# Editing a Nanobody Against a TIM Barrel Protein, Step by Step

The target is a xylose isomerase-like TIM barrel domain-containing protein.

Target sequence: MRLAVQEGLLPGRSLAERLVAAEELGFEGVELWGRGLLDRLSEVRDAFSTVRVGVSTICSGYRGDLLSPERGERELAMCDIARLLEAAAELGAVGVIVVPTFGGPKLPDLSPLYRDVREVERSLLVEELRILGRRAEDVGAHVLLEPLNRYVTHLVNTPSQALEVVEEASSPGVVVMADFLPHEHRGG

Starting nanobody, numbered sequentially along the chain: QVQLVESGGGLVQAGGSLRLSCAASRSDLDIPVMGWYRQAPGKQRELVADIIKGGSTNYADSVKGRFTIARDNAKNTAYLQMNSLKPEDTAVYYCNAFDRFPVLSSLWGQGTQVTVSS

Here is the predicted structure of the unmutated complex.
């Protein structure tokens, strides 16, 4: 059984202090925020070497937007996720938590080629996940697809919807976030 | 297949400047992100700066205001202008990019040594 907590929920002004708190509270893993992680890997490695807790997951923090109409924004997200997958593997984390998009739809309605905008978005997402999943396998980590409630995003709102996407991608490197942290109590 | 070649490292006194270059071996590739990492002795390889094809840049806090990254998209070449160098900037500097989309293979140069003396 692995019990994990997000770094930001722990008391302390430094990562090292927060890890001591996590260990004292009985957690086995700490989830790190992905933004800024790549420029502090020495701090991360040093801090985790002094405690028995490990890095569980890297939470998002990539730039861009996987479902942007702008090719450059999609490619930025893909490249940042790939860099974070490499870091996850090096840190011994399960993988990188990926949220497909925030807010409402950004891609055009392409009917009758597709039934509606959500079908366009889902088709694009599946292809992107296949690519990222191969990268995840190559480095020894996972893409963790996280469903978010409908007040935050219009697409992929339930574990069942996330599973449908993951099953269509059919990539061993891509899994639903809930499948890896069954005992984590996440705030919010 | 795609190789990254760094140049421009060397020995410099504190307060000095250096300009690093990284050229991809093929100029006809679509490389979304190019960047620089550095590894000091006993440390992990850490991000210094990167730049996307559209020109937006990202910098580590430790180098903001002193380093400037730029790229020439036609040549698939990135440049790192390093000003006001400090002894703590001493490291091997590595260029990073990804092999052409959609492969997403991470590419690294061989590294170029930067040594900043007090």
């Amino acid at each position: 059984m692995r019990l994990a907590v997000q770094e930001g929920l722990l008391p302390g002004r430094s990562l090292a202090e927060r890890l001591v708190a996590a260990e004292e509270l009985g957690f086995e893993g700490v989830e790190l925020w992905g933004r800024g992680l790549l420029d502090r890997l020495s701090e991360v490695r040093d801090a985790f070497s002094t405690v028995r807790v490990g890095v569980s997951t890297i939470c998002s923090g990539y730039r861009g937007d996987l479902l942007s109409p702008e090719r450059g924004e999609r490619e930025l997200a893909m490249c940042d996720i790939a860099r974070l997958l490499e870091a996850a593997a090096e840190l011994g984390a399960v993988g990188v938590i990926v949220v497909p998009t925030f807010g409402g739809p950004k891609l055009p309605d392409l009917s009758p080629l597709y039934r509606d905008v959500r079908e366009v978005e889902r088709s694009l997402l599946v292809e992107e996940l296949r690519i990222l999943g191969r990268r995840a396998e190559d480095v020894g980590a996972h893409v963790l697809l996280e469903p978010l409630n409908r007040y935050v995003t219009h697409l992929v709102n339930t574990p069942s919807q996330a599973l449908e996407v993951v099953e269509e991608a059919s990539s061993p490197g891509v899994v639903v976030m809930a499948d890896f942290l069954p005992h984590e109590h996440r705030g919010g | 297949q795609v190789q990254l070649v760094e140049s421009g490292g060397g020995l410099v006194q504190a307060g000095g400047s250096l300009r690093l270059s990284c050229a991809a071996s093929r100029s006809d590739l679509d490389i979304p992100v190019m960047g620089w990492y550095r590894q000091a002795p006993g440390k992990q390889r850490e991000l210094v700066a990167d730049i996307i094809k559209g020109g937006s840049t990202n910098y580590a806090d430790s180098v903001k205001g002193r380093f400037t990254i730029a790229r020439d998209n036609a040549k698939n070449t990135a440049y790192l202008q390093m000003n006001s160098l400090k002894p703590e900037d001493t490291a091997v500097y590595y260029c990073n990019a990804f092999d052409r989309f959609p492969v997403l293979s991470s590419l690294w140069g061989q590294g170029t040594q930067v040594t900043v003396s007090s």

Every structure here was computed, and every shift in binding is a model's forecast, not a laboratory result.

## 1. D50E/S106N

The first step took the starting nanobody as the baseline and made two edits, D50E in CDR2 and S106N in CDR3. The pair came out far behind in the prediction, so the baseline stayed unchanged. In the baseline, D50 formed salt bridges with the target's R63 and R83, and S106 hydrogen-bonded to the target's E86. The model could not place the edited binder with confidence, so there are no reliable new contacts to compare. Glutamate keeps the negative charge of aspartate and asparagine stays polar, but both are larger than what they replaced, and the extra size may have fitted poorly. Which edit did the harm cannot be told.

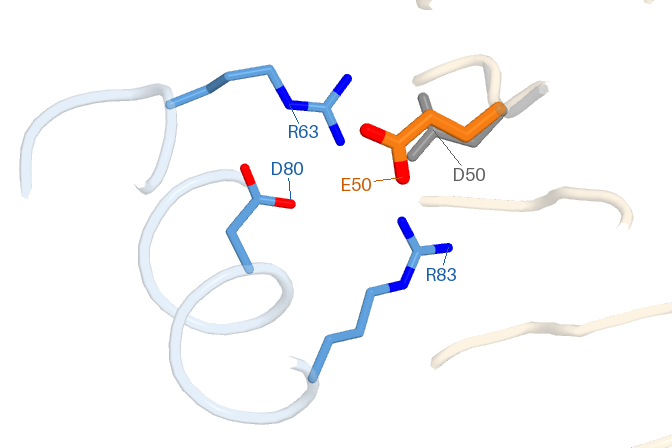
D50E, with the old side chain in gray, the new one in orange and the target's R63, D80 and R83 in blue, laid onto the earlier design's pose. In every panel, a dashed line is a polar contact in that particular model; only those that persist from model to model count as bonds in the text.

## 2. F98P/S105R

This step made two edits in CDR3, F98P and S105R. Together they came out ahead in the prediction, and the edited nanobody became the new baseline. F98 had lain against the target's C79, A82 and R83; P98 kept only C79. S105 had made little contact with R135 of the target, whereas R105 rested against it. Nearby, L104 exchanged contact with C79 for contact with R135 and gave up a backbone hydrogen bond to R135, while the backbone of S106 gained one to E86. The larger side chain at 105 probably helped to fill space beside R135, but the two edits came together and the credit cannot be divided.

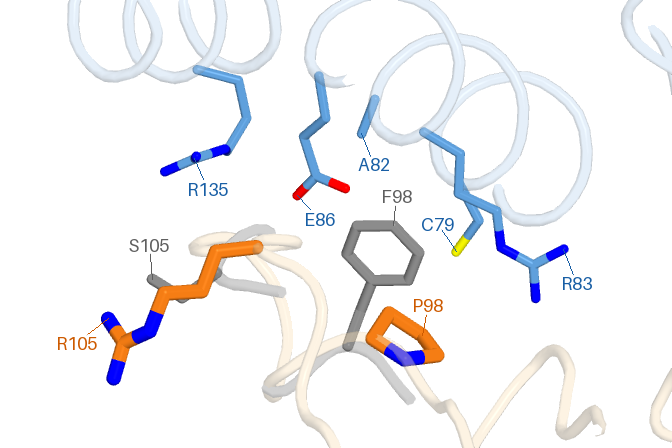
F98P/S105R beside the target's C79, A82, R83, E86 and R135.

## 3. I52F

A single edit, I52F, changed CDR2. It came out far behind in the prediction, and the baseline was kept. I52 had packed against the target's L76, one nonpolar side chain on another. Phenylalanine is also nonpolar, so the loss of a confident placement is unlikely to be a matter of polarity. The likelier reason is size: the bulkier aromatic ring may not have fitted where isoleucine did.

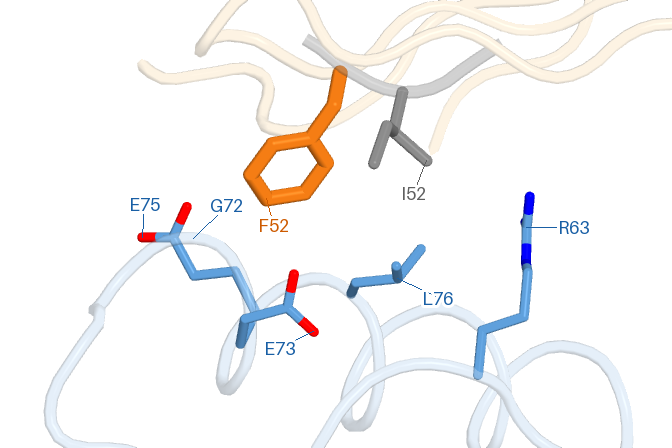
I52F near the target's R63, G72, E73, E75 and L76.

## 4. L104D

Here the edit was L104D, in CDR3. In the prediction the variant came out far behind, leaving the baseline as it was. L104 had sat against M78 and R135 of the target. With aspartate there, no trustworthy arrangement of the two proteins emerged. Aspartate is smaller and charged, and a likely reason is that it could not replace leucine's nonpolar contact with M78, even with the positive R135 close by.

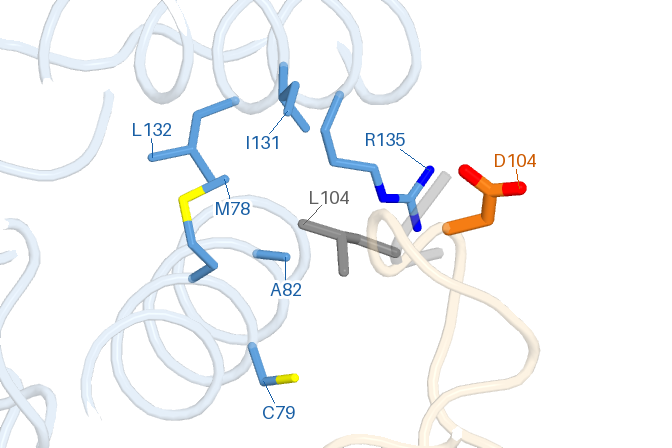
L104D near the target's M78, C79, A82, I131, L132 and R135.

## 5. L104I

The same position received a gentler edit, L104I. This too came out far behind in the prediction, and the baseline did not move. The old contacts were again those of L104 with the target's M78 and R135, and again the model offered no dependable new ones. Isoleucine has the same number of atoms as leucine and is just as nonpolar; only its branching differs. That suggests the site depends on the shape of the side chain as well as its greasiness.

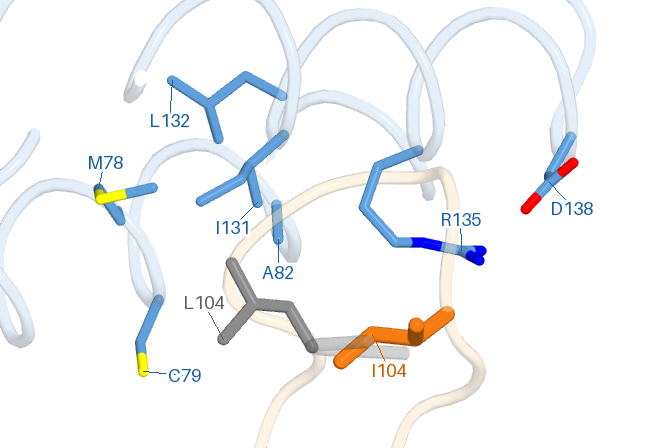
L104I near the target's M78, C79, A82, I131, L132, R135 and D138, laid onto the earlier design's pose.

## 6. N58R/P102Y

Two edits were made at once, N58R in CDR2 and P102Y in CDR3. The double variant came out far behind in the prediction and was not carried forward. N58 had made only slight contact with the target's R63, while P102 had packed against I131. The model was not confident of any position for the new binder. Arginine at 58 would bring a positive charge towards the positive R63, which may have counted against it. Tyrosine at 102 is much bulkier than proline, however, and the step does not separate the two.

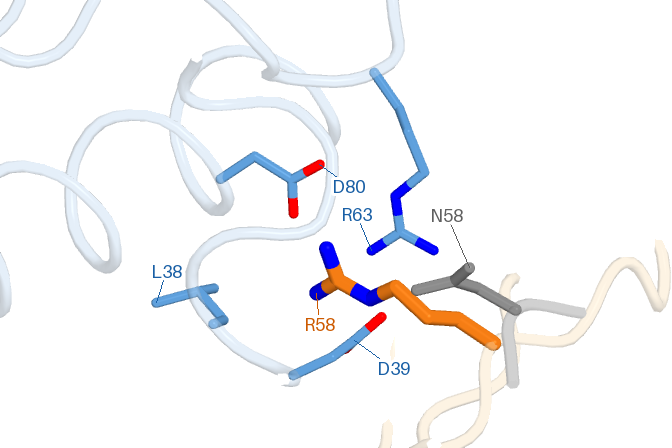
N58R near the target's L38, D39, R63 and D80.

## 7. V33A/I52E

This step paired V33A in CDR1 with I52E in CDR2. The result came out far behind in the prediction, so the baseline remained. V33 had touched the target's C79, and I52 had covered L76. Neither new side chain could be placed reliably. Alanine offers less surface than valine, and glutamate puts a charge where a nonpolar side chain had met leucine. The second change looks the more disruptive, though that is an inference from a combined edit.

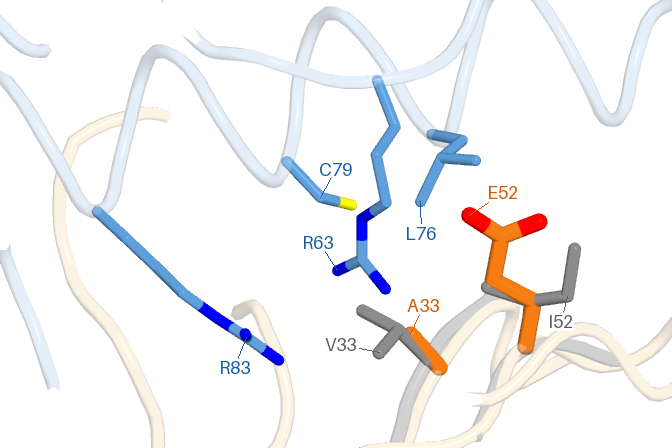
V33A/I52E near the target's R63, L76, C79 and R83, laid onto the earlier design's pose.

## 8. R105G

The edit was R105G, in CDR3, at a position already changed in step 2. It came out far behind in the prediction, and R105 stayed in the baseline. R105 had rested against the target's R135. Glycine has no side chain with which to make that contact, and its flexibility may also have loosened the loop. As this was the only edit, the drop belongs to position 105, although without a confident pose the details remain unseen.

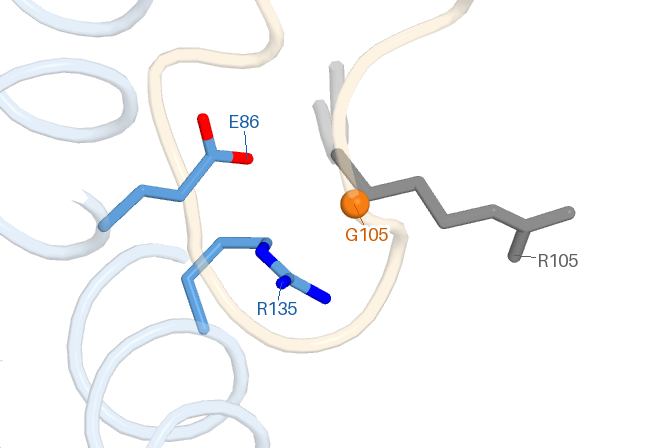
R105G near the target's E86 and R135, laid onto the earlier design's pose.

## 9. R105G/S106D

R105G was then combined with its neighbor, S106D. The pair came out far behind in the prediction, and the baseline again held. R105 had packed against the target's R135, and S106 had bonded to E86 through both its backbone and its side chain. Once more the binder had no settled position in the model. Aspartate would set a negative charge near the negative E86, a plausible source of repulsion. Since R105G had fared as badly alone, this step cannot show how much S106D added.

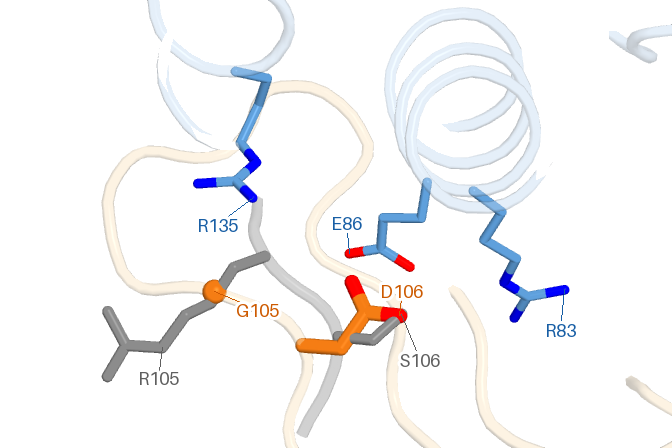
R105G/S106D near the target's R83, E86 and R135, laid onto the earlier design's pose.

## 10. R105T

Position 105 was edited once more, this time with R105T. The variant came out ahead in the prediction and became the new baseline. Where R105 had packed against the target's R135, T105 formed a hydrogen bond with it. Elsewhere, W108 gained contact with R83, while D50 lost its salt bridge to R83 and kept the one to R63. A likely reason for the gain is that threonine, small and polar, could bond to R135 without placing a second positive charge beside it.

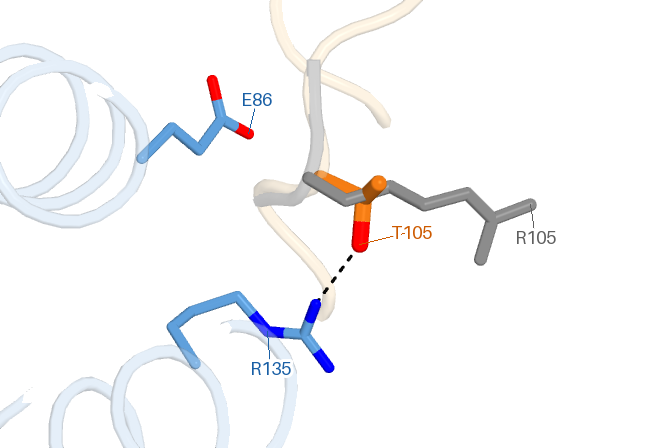
R105T near the target's E86 and R135.

## 11. I52V/P98F

The edits were I52V in CDR2 and P98F in CDR3, the latter restoring the starting residue. Together they came out behind in the prediction, by a plain margin rather than a large one, and the baseline was retained. V52 still packed against the target's L76. F98 reached A82 and R83 as well as C79, and V33 and P32 gained contacts too. Against this, T105 lost its hydrogen bond to R135, the backbone of S106 lost its bond to E86, and F101 no longer touched I131. The wider contact at 98 apparently did not make up for those losses, though I52V may have had a share in them.

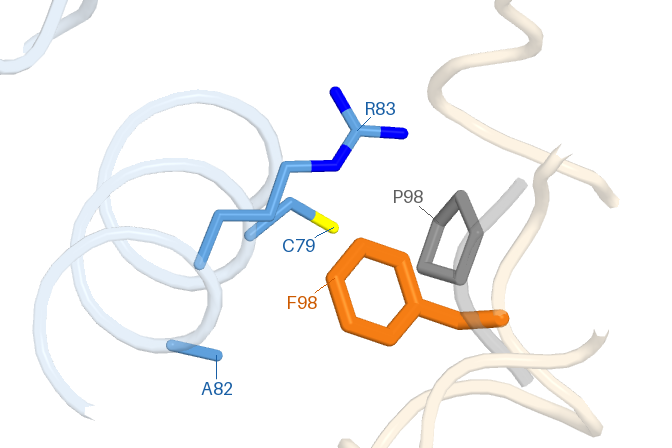
P98F near the target's C79, A82 and R83.

## 12. P98K/T105R

Two CDR3 edits followed, P98K and T105R. They came out far behind in the prediction, and neither was adopted. P98 had packed against the target's C79, and T105 had hydrogen-bonded to R135. The new pose was too uncertain to read. R105 beside P98 was simply the previous baseline, which had been placed confidently, so T105R alone does not account for so large a fall. Suspicion rests on K98, whose positive charge may sit badly near R83, or on the two edits in combination.

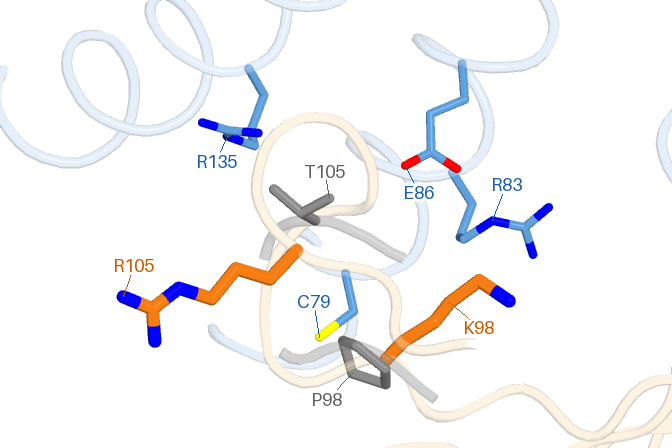
P98K/T105R near the target's C79, R83, E86 and R135, laid onto the earlier design's pose.

## 13. P98I/F101L

This step edited CDR3 twice, with P98I and F101L. The variant came out behind in the prediction, plainly but not drastically, so the baseline stood. I98 kept contact with the target's C79 and added R83. L101 held on to E75 and M78 but lost I131, which F101 had also covered. D50 regained its salt bridge to R83, while the hydrogen bonds from Y37 to R83, from T105 to R135 and from the S106 backbone to E86 all disappeared. Leucine's smaller, non-aromatic side chain may explain the lost contact with I131; the other changes cannot be assigned to one edit.

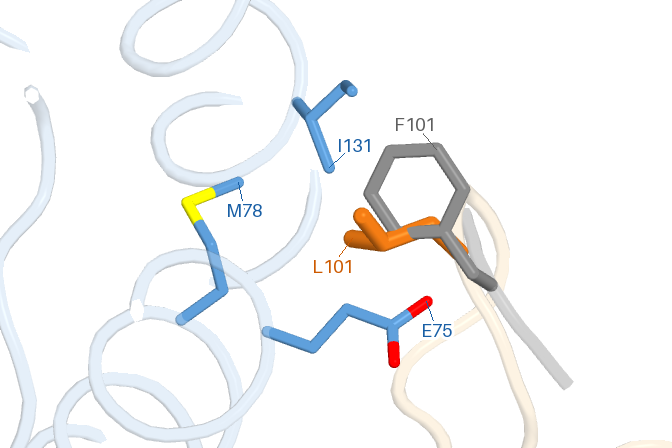
F101L near the target's E75, M78 and I131.

## 14. V33D/S106N

The edits here were V33D in CDR1 and S106N in CDR3. As a pair they came out far behind in the prediction and were set aside. In this baseline V33 only grazed the target's R63, while S106 bonded to E86 through both backbone and side chain. No confident pose was available to show what replaced those contacts. Since V33 had contributed little, losing the S106 arrangement to a larger side chain is a reasonable suspicion, but V33D also introduced a charge and cannot be cleared.

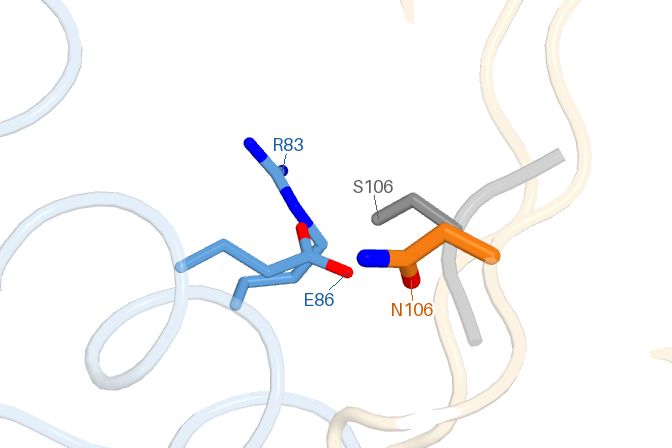
S106N near the target's R83 and E86, laid onto the earlier design's pose.

## 15. P102M/L104F

Two CDR3 edits were made, P102M and L104F. The combination came out far behind in the prediction, and the baseline was unchanged. P102 had packed against the target's I131, and L104 against M78 and R135. Both replacements are nonpolar, yet the model lost its confident placement. Both are also larger than the originals, so crowding is a fair inference, with the blame unassigned between them.

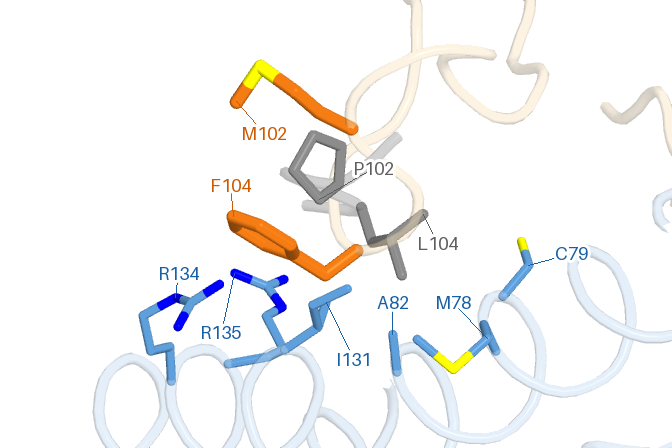
P102M/L104F near the target's M78, C79, A82, I131, R134 and R135.

## The resulting design

The best design overall was the baseline set in step 10. It differs from the starting nanobody by F98P and S105T, and it came out far ahead of that start in the prediction, with a confidently modelled interface.

Final nanobody: QVQLVESGGGLVQAGGSLRLSCAASRSDLDIPVMGWYRQAPGKQRELVADIIKGGSTNYADSVKGRFTIARDNAKNTAYLQMNSLKPEDTAVYYCNAPDRFPVLTSLWGQGTQVTVSS

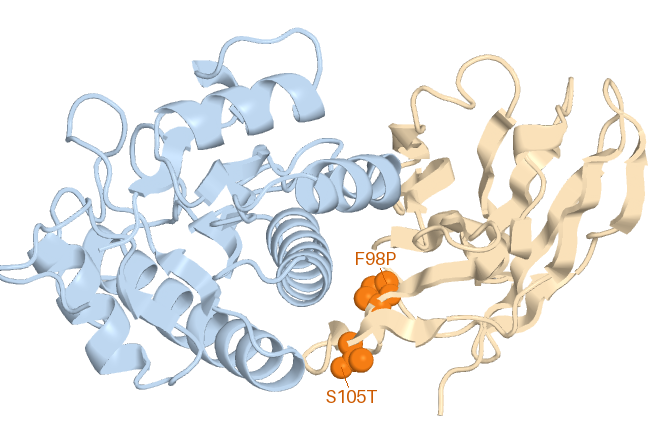
The whole final complex, with the target in pale blue, the binder in pale orange and the side chains that differ from the start shown as orange spheres.

## What this target wants from a binder

The predictions favor a compact, nonpolar CDR3 surface against the target's C79, M78 and I131, bordered by polar contacts to E86 and R135. Position 104 was the strictest: leucine was favored, and aspartate and isoleucine each failed alone. F101 and P102 cover I131, and their replacements fared worse, though always alongside other edits. Proline was favored at 98; phenylalanine, isoleucine and lysine there all accompanied losses, again in company.

At 105, a small polar side chain that can bond to R135 was favored over arginine, and glycine is best avoided. Serine at 106 suits E86; asparagine and aspartate appeared only in failing combinations, so the case against them is suggestive.

In CDR2, position 52 calls for a modest nonpolar side chain against L76. Phenylalanine failed alone, glutamate failed in a pair, and valine kept the contact. D50 offers a negative charge to R63, and its one replacement, the longer glutamate, was tested only in a pair.

The framework also carries part of the interface: Q44, E46 and L47 bond to the stretch from L38 to R45. These residues were never edited, so keeping them is a cautious choice rather than a tested rule. Overall, the predictions favor close fit over added bulk, and they give little support to new charges placed against the nonpolar patch.